Client: The target is an ATP-binding sugar transporter: MSFKAQLEKDLHAVFFDPAEFGEQVELAGHEGVPCVYEPLELTPSEGHDRPAVSYEGVTIYVAAADVPDELRPHRETTFRGQRWFVLESSSGETMRTIRLYRERT

The starting minibinder is: MAEKIFRALFTYLEIIIEYRERMGPEKFDRAVNIIIEIARLAIILEKREKLKKKERRRIKRLIFEALKELAREVSEVENQ

This is the structural model for those sequences.
Amino acid sequence: MSFKAQLEKDLHAVFFDPAEFGEQVELAGHEGVPCVYEPLELTPSEGHDRPAVSYEGVTIYVAAADVPDELRPHRETTFRGQRWFVLESSSGETMRTIRLYRERT
Amino acid sequence: MAEKIFRALFTYLEIIIEYRERMGPEKFDRAVNIIIEIARLAIILEKREKLKKKERRRIKRLIFEALKELAREVSEVENQ
Repeated sequence: MSFKAQLEKDLHAVFFDPAEFGEQVELAGHEGVPCVYEPLELTPSEGHDRPAVSYEGVTIYVAAADVPDELRPHRETTFRGQRWFVLESSSGETMRTIRLYRERT
Repeated sequence: MAEKIFRALFTYLEIIIEYRERMGPEKFDRAVNIIIEIARLAIILEKREKLKKKERRRIKRLIFEALKELAREVSEVENQ
């Protein structure tokens, strides 16, 4: 059996199990997406002639099949019903890491 | 449950053993060490039932990062 096939079976049954590990969220318009997410610390951008802009970020781990969207950098998306922008996203064969950012209010 | 994670890790080890010759000693050793790290992290989750939510999320993050690294190591061999 291939490692990819085995990991795909385990993601929802073991690693994203909402009783133990995961949470279910809205992400990119998909409802009830099992994931794990963590705050992402972002360095403020500063310049001599501009005030620093403070951002908040989040890193989200999901099954790639649950969020097949392209998610190009700096495009708008949604997460937990809120407006966010894509910082980066990986395209793994099985797991996907998505990083989002927004201005701190 | 750590038990579910350990069963999954054992299956991954069996798969990696099948790829041992193609992986070579360095890649095989790295894959085994990643599996051991995931097992260690799972033990921490099980032994520390009163972990704060933030600490539990951090350990889960470390497990997912290790799984992603393991998948990358094995995928390079499976695509050959």

Consultant: All structures and outcomes here are computed predictions, untested by experiment.

Client: The first trial changes the binder's S to V at position 75. What happens?

Consultant: It ranks better and becomes the template, the design that further mutations build on. On helix 3, serine hydrogen-bonds to target E93, whereas valine rests against target F3 and K4. Nonpolar contact seems worth more here than that bond.

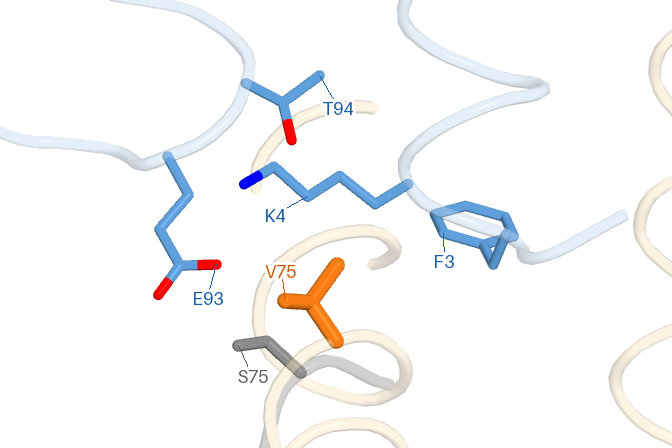
S to V at position 75, with the old side chain gray, the new one orange, and target F3, K4, E93 and T94 blue. The close-ups each come from a single predicted structure, whose polar contacts are dashed; the text goes by what most predictions agree on, which may be fewer bonds.

Client: What about F to L at position 6, F to I at 64, K to I at 68 and A to E at 71?

Consultant: Predicted binding is stronger, and all four enter the template. On helix 3, I64 keeps much of phenylalanine's hydrophobic patch, and I68 trades a hydrogen bond to target T97 for contact with Y61. Where alanine only grazed the target, E71 lies against F3, L7 and E93 and hydrogen-bonds to T94. Position 6 stays off the interface. No single mutation can take the credit.

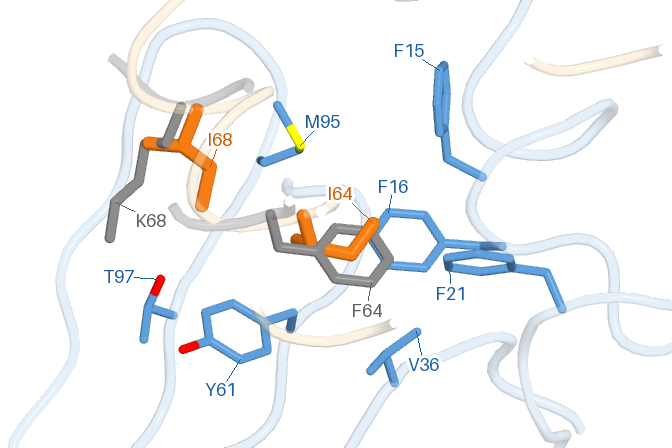
F to I at position 64 and K to I at 68, near target F21, Y61 and M95.

Client: And R to N at position 7 with V to D at 75?

Consultant: That ranks worse. Position 7 makes no lasting contact either way, but aspartate puts a negative charge beside target E93, which valine touches in this template. Repulsion is the likely cause.

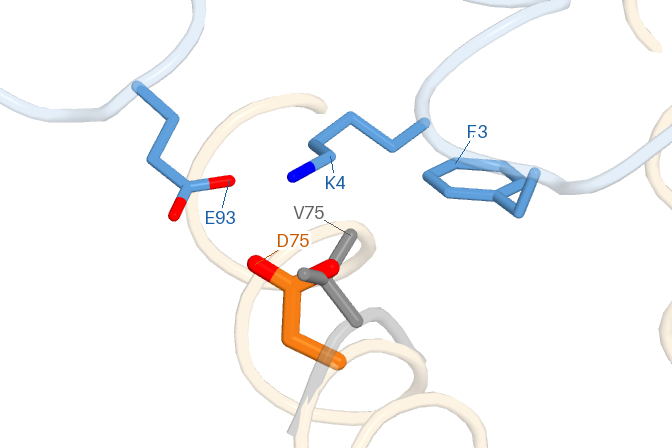
V to D at position 75, near target F3, K4 and E93.

Client: On helix 1, how do T to S at position 11 and Y to T at 12 fare?

Consultant: Predicted binding is far weaker. The tyrosine spans target F3, Q6, L7 and F15 and hydrogen-bonds to D10, while threonine reaches only F3. Binder S11 also slips away from target Q6.

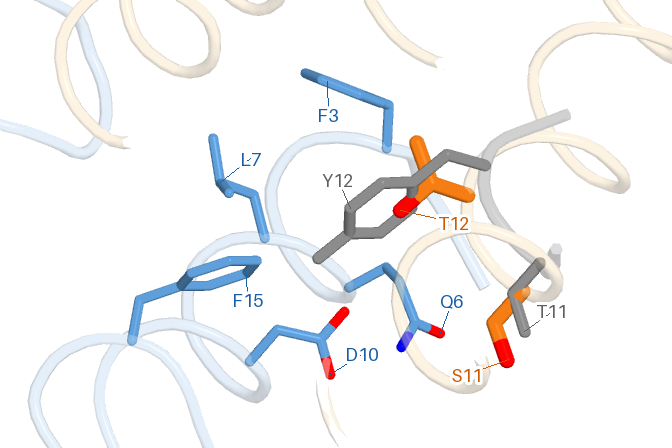
T to S at position 11 and Y to T at 12, near target F3, Q6 and D10.

Client: What does I to W at position 64 do?

Consultant: It makes a poorer predicted binder. Tryptophan adds target L11, F15 and M95 to isoleucine's contacts, but binder K4 and I5 lose target V14, and binder I63 loses F15. The bulky ring may displace its neighbors.

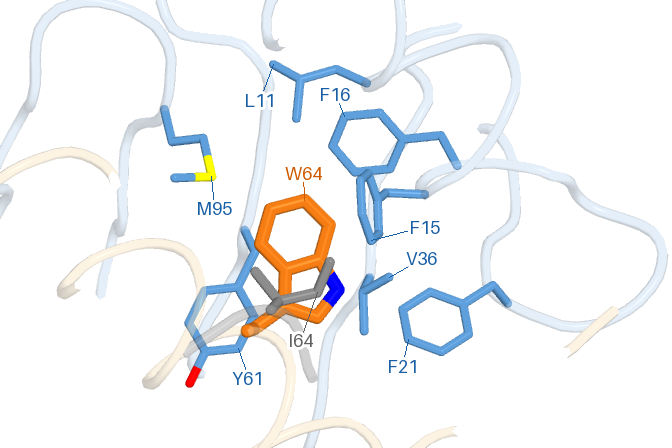
I to W at position 64, among target L11, F15, F16 and M95.

Client: Next is V to L at position 74 with E to V at 78.

Consultant: This pair ranks far worse. Both positions still touch target F3, but valine cannot make glutamate's hydrogen bonds to the backbone of target F3 and K4, which probably anchor the end of helix 3.

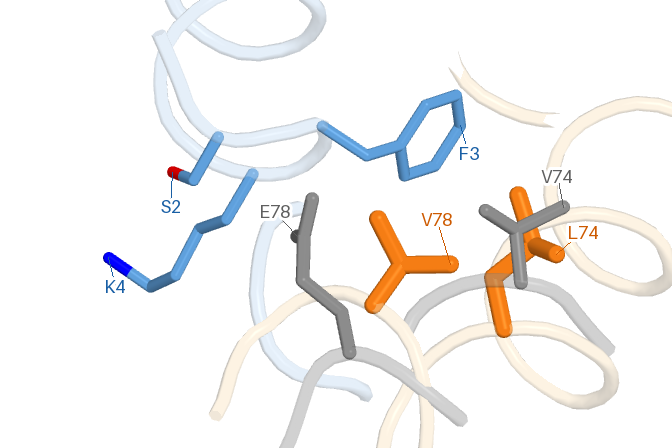
V to L at position 74 and E to V at 78, near target S2, F3 and K4.

Client: What about T to S at position 11 alone?

Consultant: Predicted binding is essentially unchanged, and the template keeps threonine. Either residue can touch target Q6, which points to losing binder Y12 as the main cost in the earlier pair.

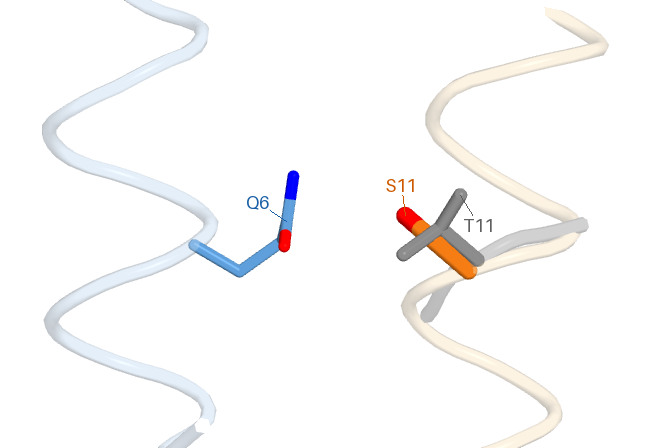
T to S at position 11, beside target Q6.

Client: And L to K at position 67?

Consultant: The result is a far poorer predicted binder. Leucine sits against target L7, F15 and M95. Lysine loses L7, and nearby binder E71 loses its bond to the target's T94 backbone. A charge is probably costly in such hydrophobic surroundings.

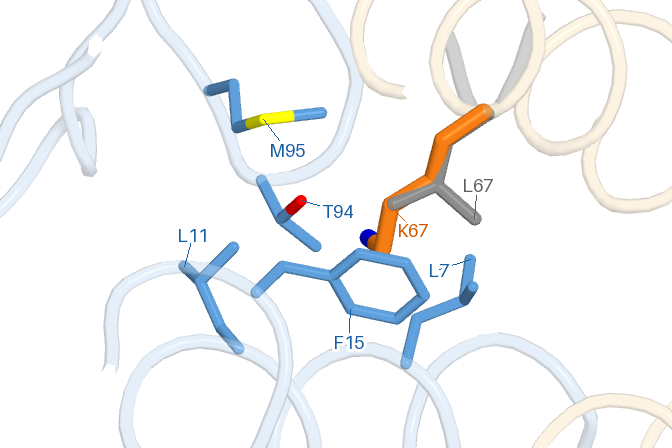
L to K at position 67, among target L7, F15 and M95.

Client: How about K to R at position 4, Y to I at 12, L to I at 67 and E to D at 71?

Consultant: Together they rank far worse. Binder R4 gains a salt bridge to target E20, and I67 keeps leucine's partners. However, I12 retains only target F3, and the shorter D71 holds target T94 but loses F3 and E93. Removing the tyrosine is again a suspect, though it is not isolated.

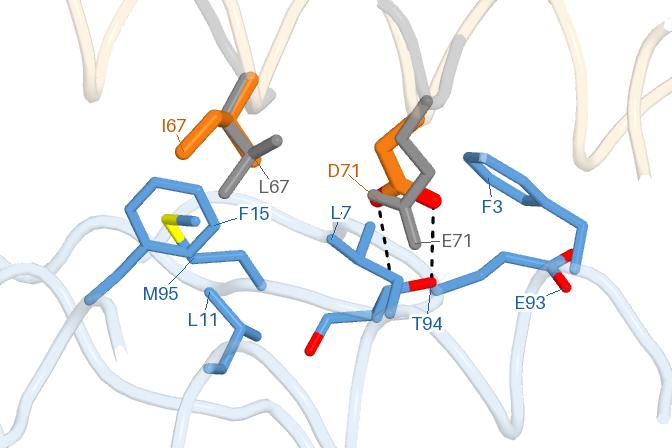
L to I at position 67 and E to D at 71, near target L7, T94 and M95.

Client: What follows from I to K at position 63 and L to V at 67?

Consultant: Predicted binding is weaker. Valine keeps leucine's partners, but lysine gives up isoleucine's hold on target F15 and F21, aromatic rings that likely prefer a nonpolar neighbor.

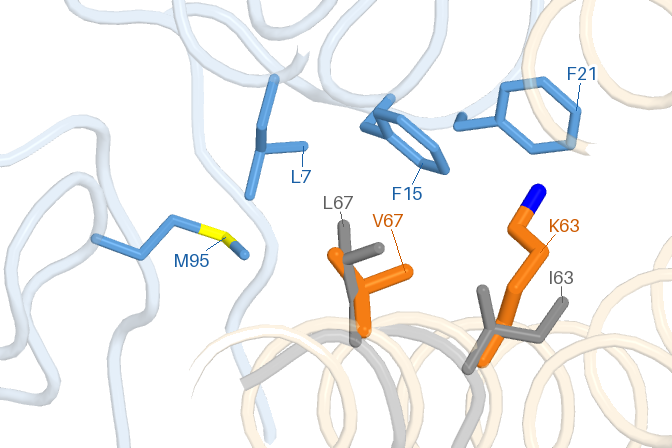
I to K at position 63 and L to V at 67, near target F15 and F21.

Client: Take L to F at position 45, I to Q at 68, L to M at 70 and V to M at 74.

Consultant: That design ranks worse. All four keep their partners, and Q68 adds a hydrogen bond to target T97. Yet binder I64, E65 and L67 lose target F21, Y61 and M95 respectively, suggesting a disturbed fit along helix 3.

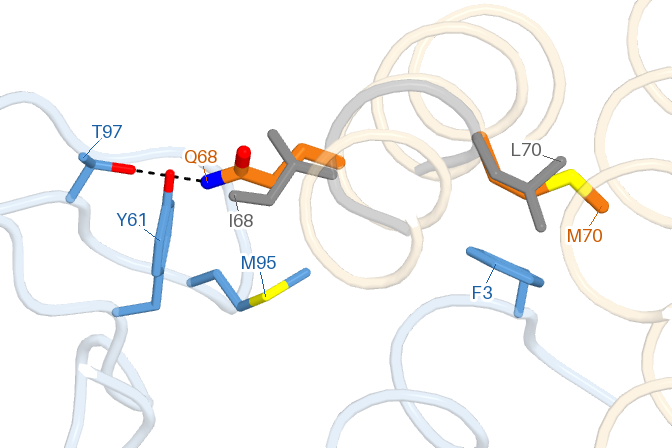
I to Q at position 68 and L to M at 70, near target F3, Y61 and T97.

Client: And I to W at position 5, Y to H at 12, I to L at 63 and I to M at 64?

Consultant: They give a poorer predicted binder. Binder W5 loses target V14 and F15, H12 keeps the bond to target D10 but loses F15, and M64 exchanges target F21 for M95. Position 63 keeps its partners. Thinner coverage of the aromatic patch may be responsible.

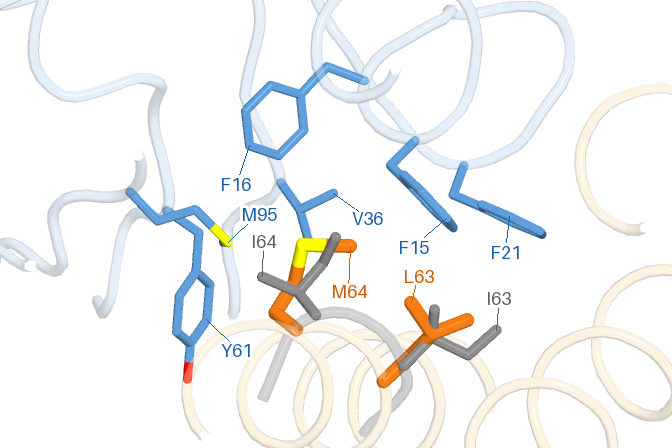
I to L at position 63 and I to M at 64, near target F15, F21 and M95.

Client: What of L to Q at position 45, R to K at 61, I to L at 64 and V to I at 74?

Consultant: Predicted binding weakens. Target F21 loses contact with both position 45, on helix 2, and position 64. Binder K61 lacks arginine's salt bridge to target E38, while I74 still meets target F3. Any of the losses could matter.

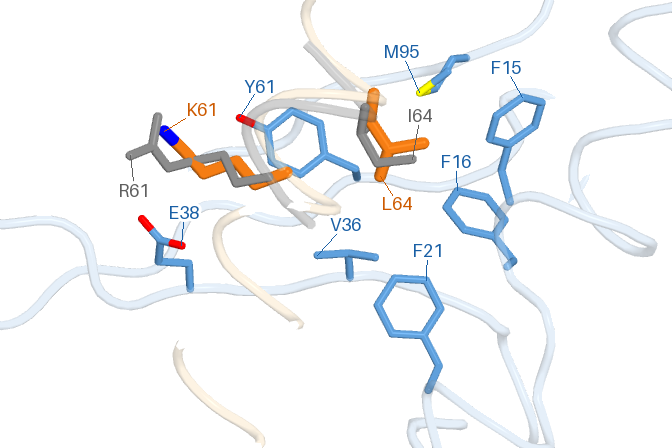
R to K at position 61 and I to L at 64, near target F21, E38 and Y61.

Client: Then I to V at position 5, Y to L at 19, L to M at 62 and I to P at 68?

Consultant: The combination ranks worse. The smaller V5 loses target V14, and P68 loses target Y61, while L19 and M62 make no stable contact. Proline may also distort helix 3 in the middle of its binding face.

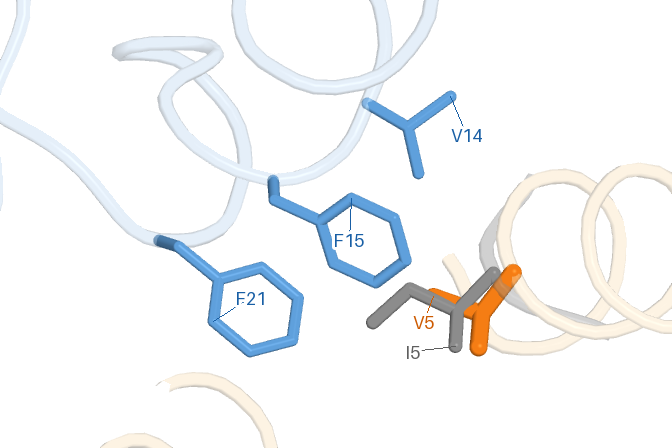
I to V at position 5, near target V14, F15 and F21.

Client: How do I to Y at position 68 and E to N at 78 compare with the template?

Consultant: They make a much poorer predicted binder. Tyrosine keeps target M95 but loses Y61, and asparagine lets go of target S2, F3 and K4 altogether. The missing backbone bonds again look important.

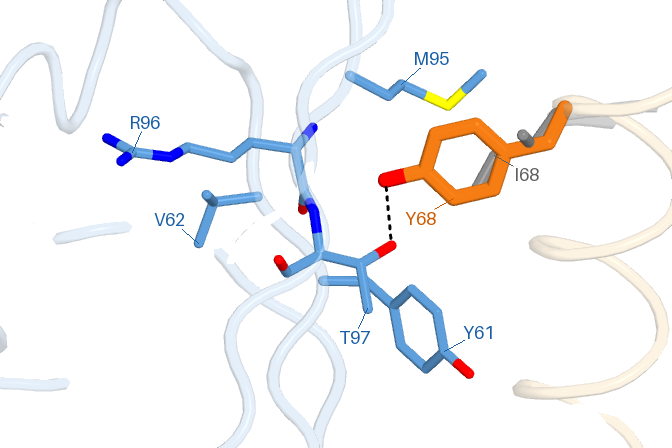
I to Y at position 68, near target Y61 and M95.

Client: And I to F at position 63 with E to Q at 78?

Consultant: Predicted binding is much weaker. Phenylalanine retains target F15 and F21, but glutamine, though about glutamate's size, loses the backbone bonds. That suggests the negative charge matters, as it suits the exposed NH groups at the start of a target helix.

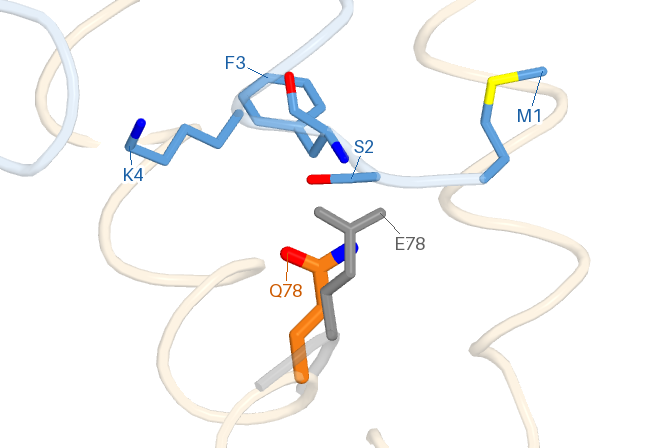
E to Q at position 78, near target S2, F3 and K4.

Client: What about Y to L at position 19 and E to P at 76?

Consultant: This ranks better, and both join the template. Tyrosine only brushed target S2 and F3, and neither new residue has a lasting contact. Elsewhere, binder E71 gains a bond to the target's E93 backbone but loses F3, and binder L67 loses target L7 and M95. The contacts do not readily explain the gain.

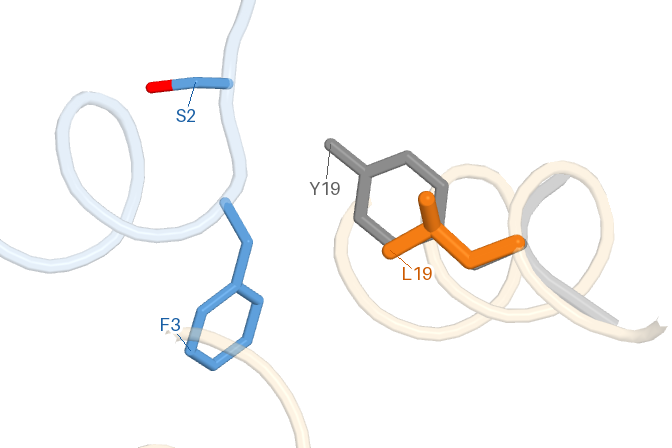
Y to L at position 19, near target S2 and F3.

Client: And E to P at position 49?

Consultant: It ranks about the same and is not kept. Neither residue engages the target from this binder loop.

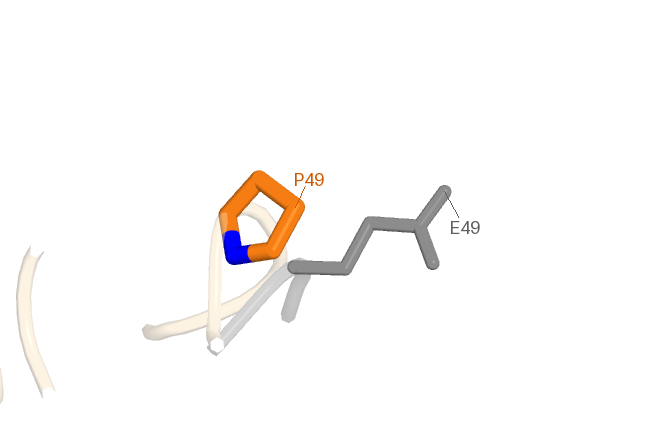
E to P at position 49, with no target residue close enough to show.

Client: What happens with K to E at position 60 and E to L at 78?

Consultant: Predicted binding is far weaker. Position 60 shifts its backbone hydrogen bond from target F21 to G22, while L78 merely grazes target F3 and forms no hydrogen bonds. Every trial replacing E78 fares much worse, although each includes another mutation.

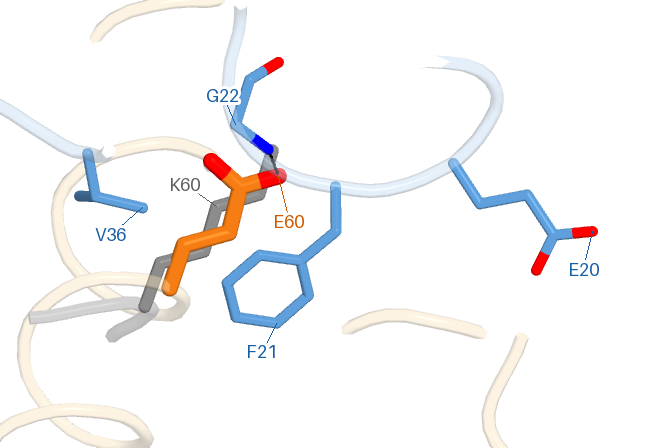
K to E at position 60, near target F21, G22 and V36.

Client: Which design is best overall?

Consultant: The template carrying L6, L19, I64, I68, E71, V75 and P76, which ranks far better than the start: MAEKILRALFTYLEIIIELRERMGPEKFDRAVNIIIEIARLAIILEKREKLKKKERRRIKRLIIEALIELEREVVPVENQ

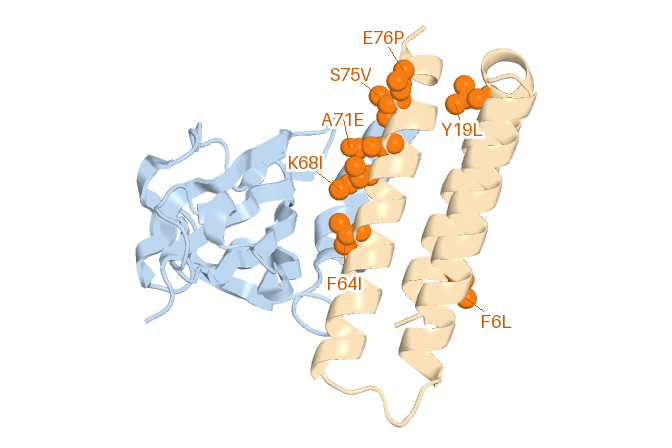
The final complex, with the target pale blue, the binder pale orange and the changed side chains as orange spheres.

Client: So what does this target want from a binder?

Consultant: The predictions favor a hydrophobic face held by a few polar anchors. Binder I5, L45, I63, I64, L67 and I68 cover the patch around target F15, F21, Y61 and M95 with medium-sized aliphatic side chains, while binder L70, V74 and V75 surround target F3. The favored anchors are tyrosine at 12, reaching target D10, glutamate at 71, bonding to target T94, and glutamate at 78, holding the backbone of target F3 and K4. Basic residues at 4, 57 and 61 pair with the target's acidic side chains.

The predictions disfavor lysine at 63 or 67, aspartate at 75, tryptophan at 64, proline at 68, and replacing Y12 or E78. Of those warnings, only lysine at 67 and tryptophan at 64 rest on single mutations, and the rest are inferred from combinations.